Target, small ribosomal subunit protein bS20 from Roseiflexus sp.: MANTKSAEKRIRANARRALRNKMYRSRVKTAIKKAERAIFAGTPNAELVREAMSLLDRAAVKGIIHKNNAARRKSRLAKKFAKATAASPS

Starting antibody Fv: VH: QVQLVQSGAEVKKPGASVKVSCKGSGYLFFFYAMHWVRQAPGQRLEWIGEIDADNFEPKYNQKFKGRVTLTVDISASTAYMELSSLRSEDTAVYYCARGDLLDGVIWLDIWGQGTLVTVSS VL: DVVMTQSPLSLPVTPGEPASISCRSSQSLLSSNGNNLLNWYLQKPGQSPQLLIYGASNRFSGVPDRFSGSGSGTDFTLKISRVEAEDVGVYYCMQALQTPLTFGQGTKVEIK

Predicted structure:
């Protein structure tokens, strides 16, 4: 039977990783929501969009989300932002 | 507000070591890499290395490999750069800078105030 | 290492006039996904560097629109359409294609 110290070490490592991943996903979700809210309010904010896209890329590099998921979400957000900024030329 | 605060100026003799600290605040420290860059008087900016605050994996400019050690203390939200076997040409302002990325472009968006390290006999 | 070369190294300007800074790399900075891995920084007197332009042409948040970046491959340009007194300092290009990250020599912009 496996060493109980070794099993406990694996459990603690998995818990830290799961918490880290949850924090990343939560931050990504919040950043996307902030950027989208600004777009829907008619005040598109390029900084919020860039921050959301950078978080998506960092999460993908760390393997927290799949790179295809990150690319899809970035594309959708970029299209919403471009549409919102084109509708308000100055 | 996001900021990086570095330890104070140091005066060292040749052959000594120096350890510069960089405390981050206003952001989740382990989400970003920490970069170190120095600027000798009248010289260009020179990249020393980076460390991923999540997995503690450093990358070094080969020029400094063997003399530089980058570490982090996540609980203190602090990065450290230690440079050993100091020479007079190591006299410079040392900066920490937060690294971010988008579409493969890495940039340094938040910089510390700089730490002057003077190496003289 | 990728060598970054700036010109001019010193650029005295009259306020309200345009300024242009050139940066050349020893190899192409065009990545496989079509992005130019070139950034511009400004170091004002007595201050730390600050990011101006990322990916050759994208202004960072809070950077005035009088700053613009252009170029591709090995040749890049930073333009200031109308120089203001607060724009004085040393401008650096930096390549992000590969480690070590390397900077140009700097271009000191000052009021004449």
């Amino acid at each position: 039977m496996a060493n109980t110290k070794s099993a406990e070490k694996r459990i603690r490592a998995n818990a830290r990783r799961a918490l880290r991943n949850k924090m990343y996903r939560s931050r990504v979700k919040t950043a996307i929501k902030k950027a989208e809210r600004a777009i829907f309010a008619g005040t598109p904010n390029a900084e919020l969009v860039r921050e959301a896209m950078s978080l998506l890329d960092r999460a993908a590099v760390k393997g927290i989300i799949h790179k295809n998921n990150a690319a899809r979400r970035k594309s959708r957000l970029a299209k919403k932002f471009a549409k919102a900024t084109a509708a308000s030329p100055s | 507000q996001v900021q990086l605060v570095q330890s104070g100026a140091e005066v060292k003799k040749p052959g000594a070591s120096v350890k510069v600290s960089c405390k981050g605040s206003g952001y989740l420290f382990f989400f970003y890499a920490m970069h170190w860059v120095r600027q000798a008087p009248g010289q260009r900016l020179e990249w020393i290395g980076e460390i991923d605050a999540d997995n503690f994996e450093p990358k070094y400019n080969q020029k400094f490999k063997g003399r530089v050690t980058l570490t982090v203390d996540i609980s203190a939200s602090t990065a450290y750069m230690e440079l050993s076997s100091l020479r007079s040409e190591d006299t410079a302002v040392y900066y920490c800078a937060r690294g971010d990325l988008l579409d493969g472009v890495i940039w340094l968006d938040i910089w510390g105030q700089g730490t002057l390290v003077t190496v003289s006999s | 290492d990728v060598v970054m070369t700036q010109s001019p190294l010193s650029l005295p300007v009259t306020p309200g006039e345009p300024a242009s800074i050139s940066c050349r790399s020893s190899q192409s900075l065009l990545s496989s996904n079509g992005n130019n891995l070139l950034n511009w920084y400004l170091q004002k007197p007595g201050q730390s560097p600050q990011l101006l332009i990322y990916g050759a042409s994208n202004r960072f948040s809070g950077v005035p629109d009088r700053f613009s970046g252009s170029g591709s491959g090995t040749d890049f340009t930073l333009k200031i359409s109308r120089v203001e007194a607060e724009d004085v300092g040393v401008y650096y290009c930096m390549q992000a294609l590969q480690t070590p990250l390397t900077f140009g020599q700097g271009t000191k912009v000052e009021i004449k």

The site lay on the target's helices and combined a patch around Met23 and Tyr24 with many charged residues, including Arg20, Arg27, Arg50, Asp57, Arg58, Lys62 and Lys74. The heavy-chain loops made most of the starting contacts, while the light chain reached Glu47 and Arg50.

Antibody residues carry the prefix H: (heavy) or L: (light), target residues carry none, and numbering is sequential along each chain. All structures and binding outcomes were computed, and none was measured.

## Mutant 1: H:Phe30 and H:Leu101

Changing H:phenylalanine 30 to leucine and H:leucine 101 to histidine gave a mutant inferior to the starting design by the score. H:Leu30 kept its Met23 contact and backbone hydrogen bond to Tyr24, but no longer packed against that tyrosine. H:His101 lay against Asp57 and Arg58 as leucine had. Lost aromatic packing was one possible cause, although the two mutations were not separated.

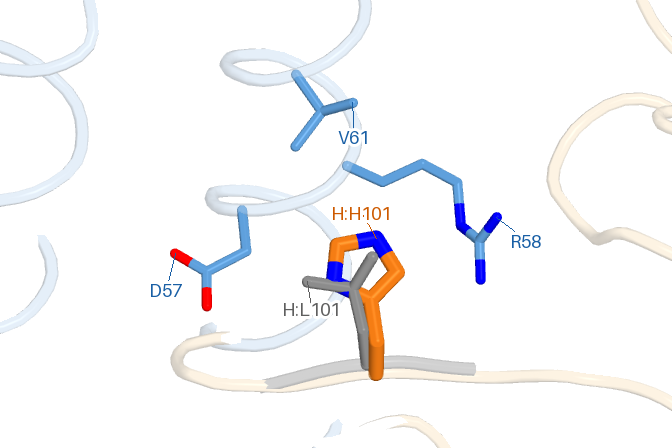
H:leucine 101 to histidine beside Asp57, Arg58 and Val61, with the old side chain gray, the new one orange and target residues blue. The close-ups each come from a single predicted structure, whose polar contacts are dashed; the discussion ignores those that don't recur across predictions.

## Mutant 2: H:Asp103

The mutation H:aspartate 103 to lysine was predicted to be tolerated, with no gain over the starting design. It removed a negative charge near Asp57 but also gave up the salt bridge to Lys74, and these effects may have cancelled. The backbone hydrogen bond to Asp57 survived.

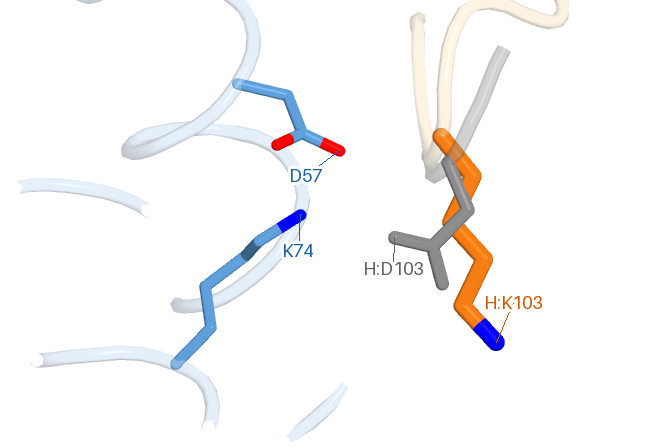
H:aspartate 103 to lysine, with Asp57 and Lys74.

## Mutant 3: H:Leu28

Predicted affinity decreased sharply on changing H:leucine 28 to threonine. This CDR-H1 leucine had only grazed Met23 and Arg27, yet the mutant could not be placed reliably on the target. Such light contacts did not explain so large a loss.

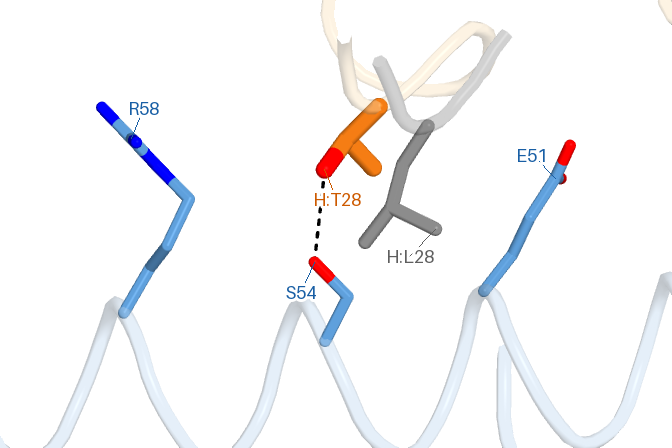
H:leucine 28 to threonine, with the old binder overlaid on the new pose near Glu51, Ser54 and Arg58.

## Mutant 4: H:Leu28, H:Phe30 and L:Ser61

Together, H:leucine 28 to glutamate, H:phenylalanine 30 to isoleucine and L:serine 61 to tryptophan left predicted affinity about unchanged. H:Glu28 formed a salt bridge with Arg27, and L:Trp61 reached Ala46 as well as Glu47. However, H:Ile30 lost both the packing and the backbone hydrogen bond with Tyr24. Gains and losses may have balanced, and the starting design remained the current lead.

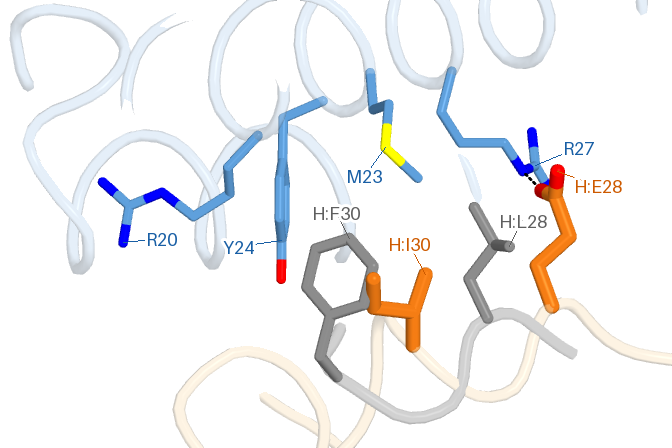
H:phenylalanine 30 to isoleucine and H:leucine 28 to glutamate, with Arg20, Met23, Tyr24 and Arg27.

## Mutant 5: H:Leu28 and H:Asp100

The mutant carrying H:leucine 28 to glutamine and H:aspartate 100 to methionine was superior by the score and became the current lead. H:Gln28 only brushed Arg27, and H:Met100, in CDR-H3, exchanged a salt bridge with Arg58 for faint contact with Ser54. Elsewhere, H:Asp52 paired with Arg58, H:Tyr32 hydrogen-bonded to Glu51, and H:Asp54 did so to Tyr24. This rearrangement may have supplied the gain, but neither mutation could be credited alone.

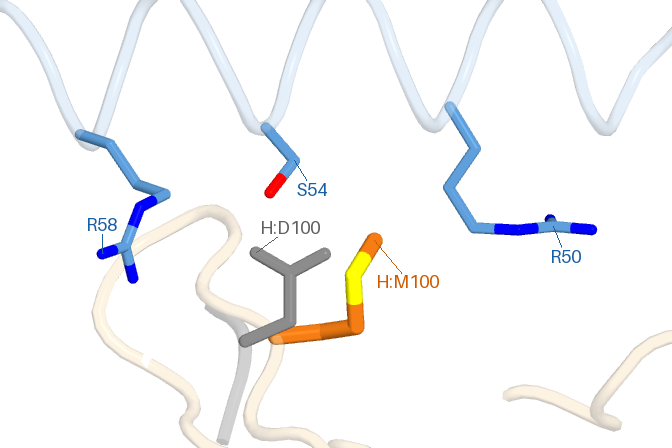
H:aspartate 100 to methionine, with Arg50, Ser54 and Arg58.

## Mutant 6: H:Phe31 and H:Leu101

Combining H:phenylalanine 31 to glutamine with H:leucine 101 to asparagine was predicted to be severely damaging. The phenylalanine had nestled among Met23, Tyr24, Arg27 and Leu55, and the leucine against Asp57, Arg58 and Val61. With polar amides in both places, no dependable binding pose emerged, plausibly because nonpolar packing was lost at one or both positions.

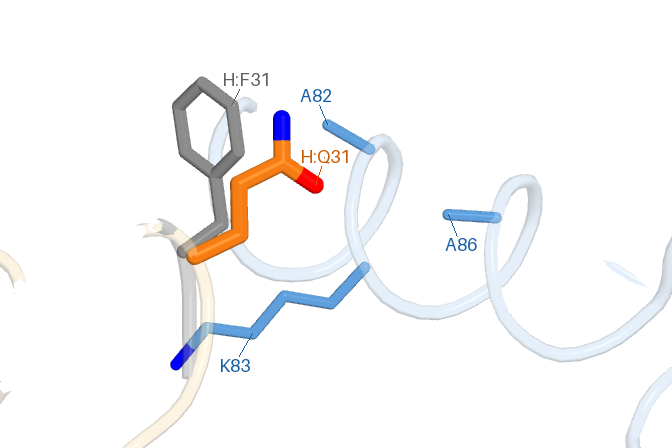
H:phenylalanine 31 to glutamine, with the old binder overlaid on the new pose near Ala82, Lys83 and Ala86.

## Mutant 7: H:Asp103

Changing H:aspartate 103 to tyrosine decreased predicted affinity. The ring rested on Met53 and Lys74 in place of the Lys74 salt bridge, while H:Phe31 lost Leu55, and H:Asp52 and H:Leu101 lost contacts with Arg58. Since lysine had been tolerated without that salt bridge, disturbance by the bulky ring seemed the likelier cause.

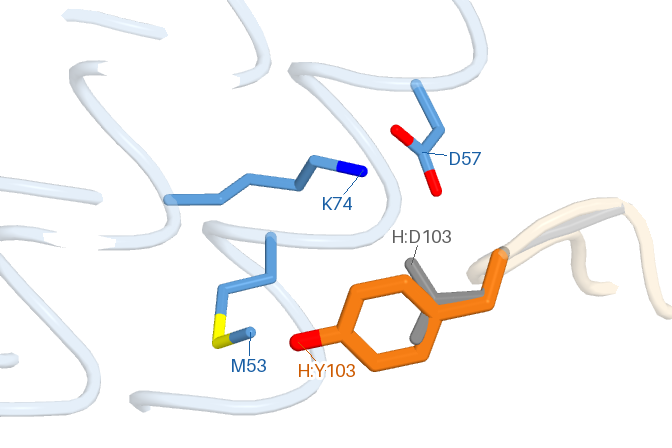
H:aspartate 103 to tyrosine, with Met53, Asp57 and Lys74.

## Mutant 8: H:Tyr32, H:Asp52 and H:Leu101

With H:tyrosine 32 to glutamate, H:aspartate 52 to tryptophan and H:leucine 101 to glutamine, the design was far inferior by the score. H:Glu32 left Glu51 to pair with Arg58, and H:Gln101 kept only its backbone hydrogen bond to Ser54. In CDR-H2, H:Trp52 lay against Arg58 and Lys62 but could not replace the salt bridges to them. Losing that charge pairing may have contributed.

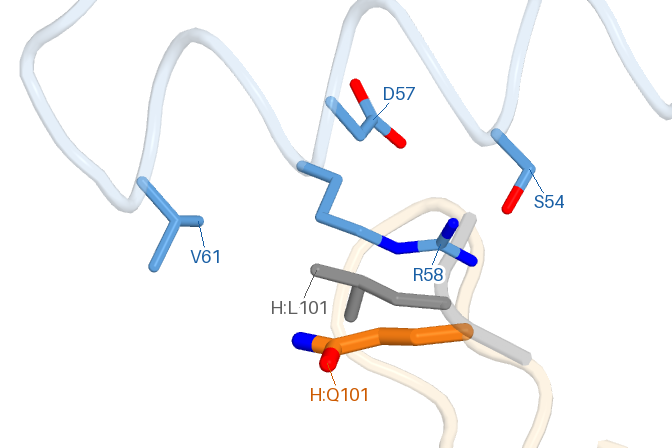
H:leucine 101 to glutamine, with Ser54, Asp57, Arg58 and Val61.

## Mutant 9: H:Met100

The mutation H:methionine 100 to glutamate was neutral by the score and was not kept. Glutamate gained packing and a hydrogen bond with Ser54 and a salt bridge with Arg58, but H:Asp52 lost its Arg58 bridge and H:Tyr32 its bond to Glu51. The two acids appeared to compete for one arginine, so the new bridge may merely have replaced an existing one.

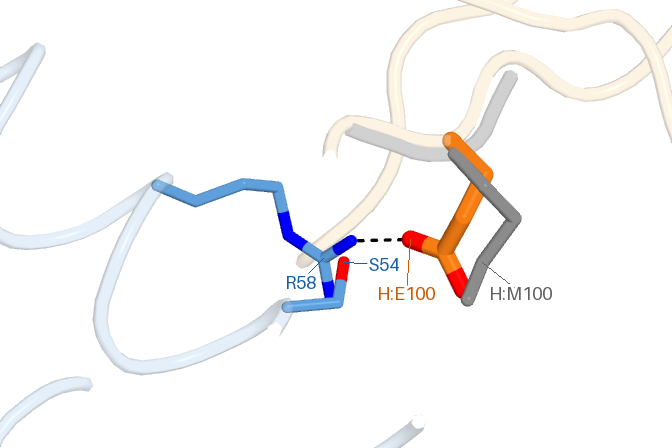
H:methionine 100 to glutamate, with Ser54 and Arg58.

## Mutant 10: H:Tyr32

Changing H:tyrosine 32 to arginine increased predicted affinity, and this mutant became the current lead. A salt bridge replaced the hydrogen bond to Glu51, suggesting that a positive charge suited this acidic spot on a largely basic surface. CDR-H3 packing may also have helped: H:Met100 settled against Arg50 and Ser54, and H:Leu102 against Arg50, although H:Leu101 lost Val61.

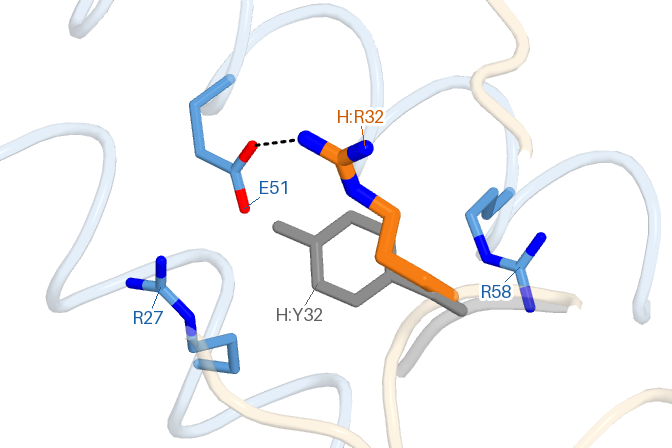
H:tyrosine 32 to arginine, with Arg27, Glu51 and Arg58.

## Mutant 11: H:Ala33, H:Glu57 and H:Asp103

The set of H:alanine 33 to proline, H:glutamate 57 to lysine and H:aspartate 103 to asparagine was predicted to be slightly advantageous, and all three were carried forward. H:Asn103 kept the backbone bond to Asp57 and hydrogen-bonded to Lys74, without placing a like charge beside Asp57. Like their predecessors, H:Pro33 only skimmed Arg58 and H:Lys57 made no lasting contact. Relief of repulsion was plausible, but the asparagine was not tested alone.

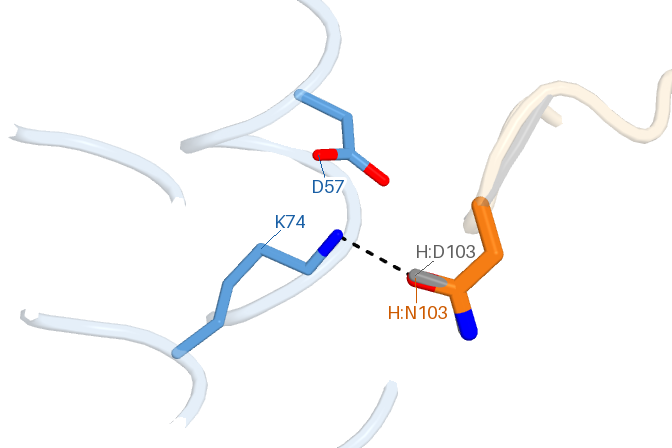
H:aspartate 103 to asparagine, with Asp57 and Lys74.

## Mutant 12: H:Trp107 and L:Leu97

Changing H:tryptophan 107 to phenylalanine and L:leucine 97 to arginine left predicted affinity essentially level, so neither was kept. Neither position steadily touched the target before or after, which was consistent with the lack of effect.

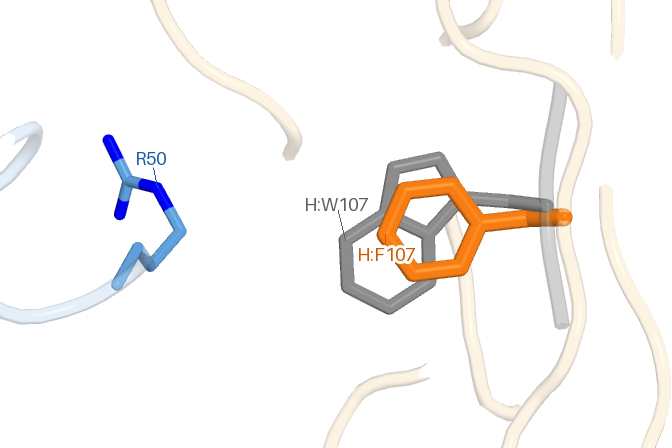
H:tryptophan 107 to phenylalanine, with Arg50.

## Mutant 13: H:Pro58, H:Ile106 and L:Leu97

The mutations H:proline 58 to threonine, H:isoleucine 106 to threonine and L:leucine 97 to arginine were predicted to be tolerated, but did not displace the current lead. Old and new residues alike lacked persistent target contacts. A hydrogen bond appeared between L:Tyr54 and Arg50, with no evident benefit.

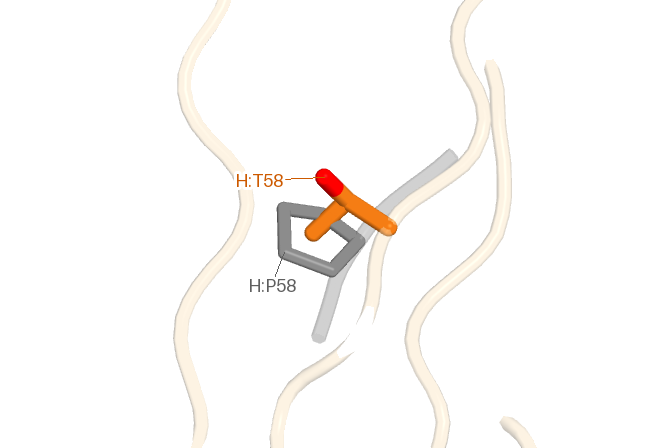
H:proline 58 to threonine, with no target residue near enough to draw.

## Mutant 14: H:Gln28, H:Phe31 and H:Met100

Predicted affinity decreased greatly with H:glutamine 28 to alanine, H:phenylalanine 31 to glutamine and H:methionine 100 to histidine. The mutations replaced the ring at the Met23 and Tyr24 patch and the methionine against Arg50 and Ser54, and the pose became uncertain. H:Gln31, shared with mutant 6, was a natural suspect, although mutant 3 showed that a change at H:28 alone could also unsettle the pose.

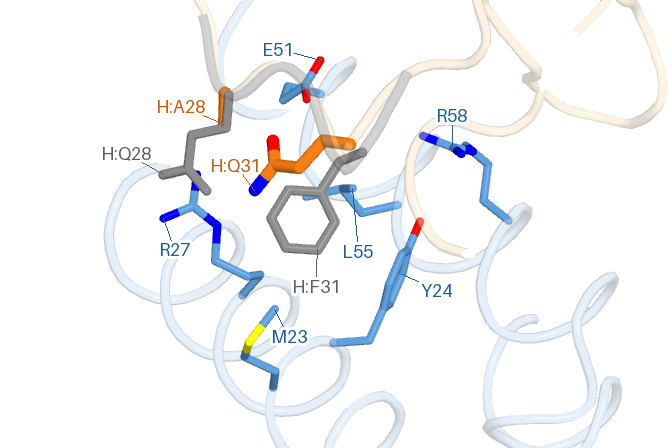
H:phenylalanine 31 to glutamine and H:glutamine 28 to alanine, with Met23, Tyr24, Arg27, Glu51, Leu55 and Arg58.

## Mutant 15: H:Leu101

Changing H:leucine 101 to glycine was about neutral by the score and was not adopted. Packing against Asp57 and Arg58 vanished, but the backbone bond to Ser54 held, and new Arg50 contacts from H:Trp107 and L:Tyr54 may have compensated. The leucine side chain thus seemed dispensable here, which cautioned against blaming its loss for mutants 1, 6 and 8.

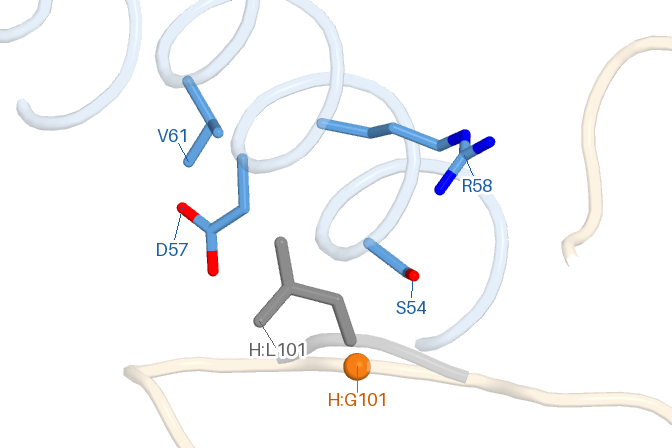
H:leucine 101 to glycine, with Ser54, Asp57, Arg58 and Val61.

## The resulting design

Mutant 11 was the best overall, far superior to the start by the score and with a confidently predicted interface. It carried H:Gln28, H:Arg32, H:Pro33, H:Lys57, H:Met100 and H:Asn103, with the light chain unchanged.

Final sequence: VH: QVQLVQSGAEVKKPGASVKVSCKGSGYQFFFRPMHWVRQAPGQRLEWIGEIDADNFKPKYNQKFKGRVTLTVDISASTAYMELSSLRSEDTAVYYCARGMLLNGVIWLDIWGQGTLVTVSS VL: DVVMTQSPLSLPVTPGEPASISCRSSQSLLSSNGNNLLNWYLQKPGQSPQLLIYGASNRFSGVPDRFSGSGSGTDFTLKISRVEAEDVGVYYCMQALQTPLTFGQGTKVEIK

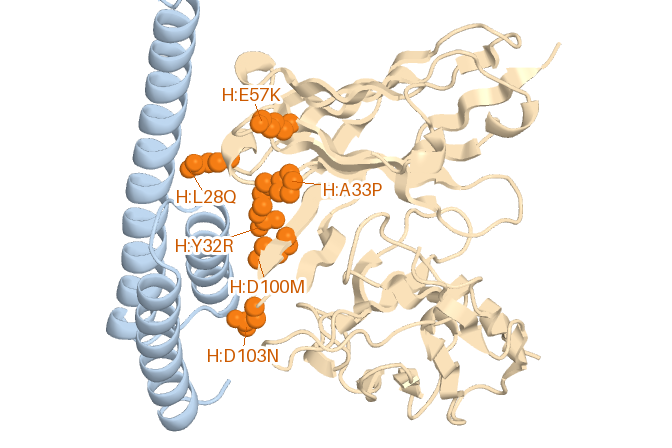
The final complex, with the target pale blue, the binder pale orange and side chains that differ from the start as orange spheres.

## What the predictions favored

The predictions favored aromatic rings at H:30 and H:31 against Met23 and Tyr24, and aspartates at H:52 and H:54 facing Arg58 and Lys62, although these preferences rested on contacts and combined mutations. The only gain traced to a single mutation came from arginine at H:32, opposite Glu51.

In CDR-H3, they favored backbone hydrogen bonds from H:101 to Ser54 and from H:103 to Asp57, with H:Leu102 against Arg50 and Met53. Side chains had some latitude: methionine or glutamate served at H:100, leucine or glycine at H:101, and a small neutral amide fitted H:103.

The choices to avoid were threonine at H:28 and tyrosine at H:103, each predicted to be damaging alone, and, on less direct evidence, glutamine at H:31 and tryptophan at H:52. New salt bridges brought no predicted gain in mutants 4 and 9, where existing contacts were lost alongside them, so an added charge was best judged by its effect on the whole interface.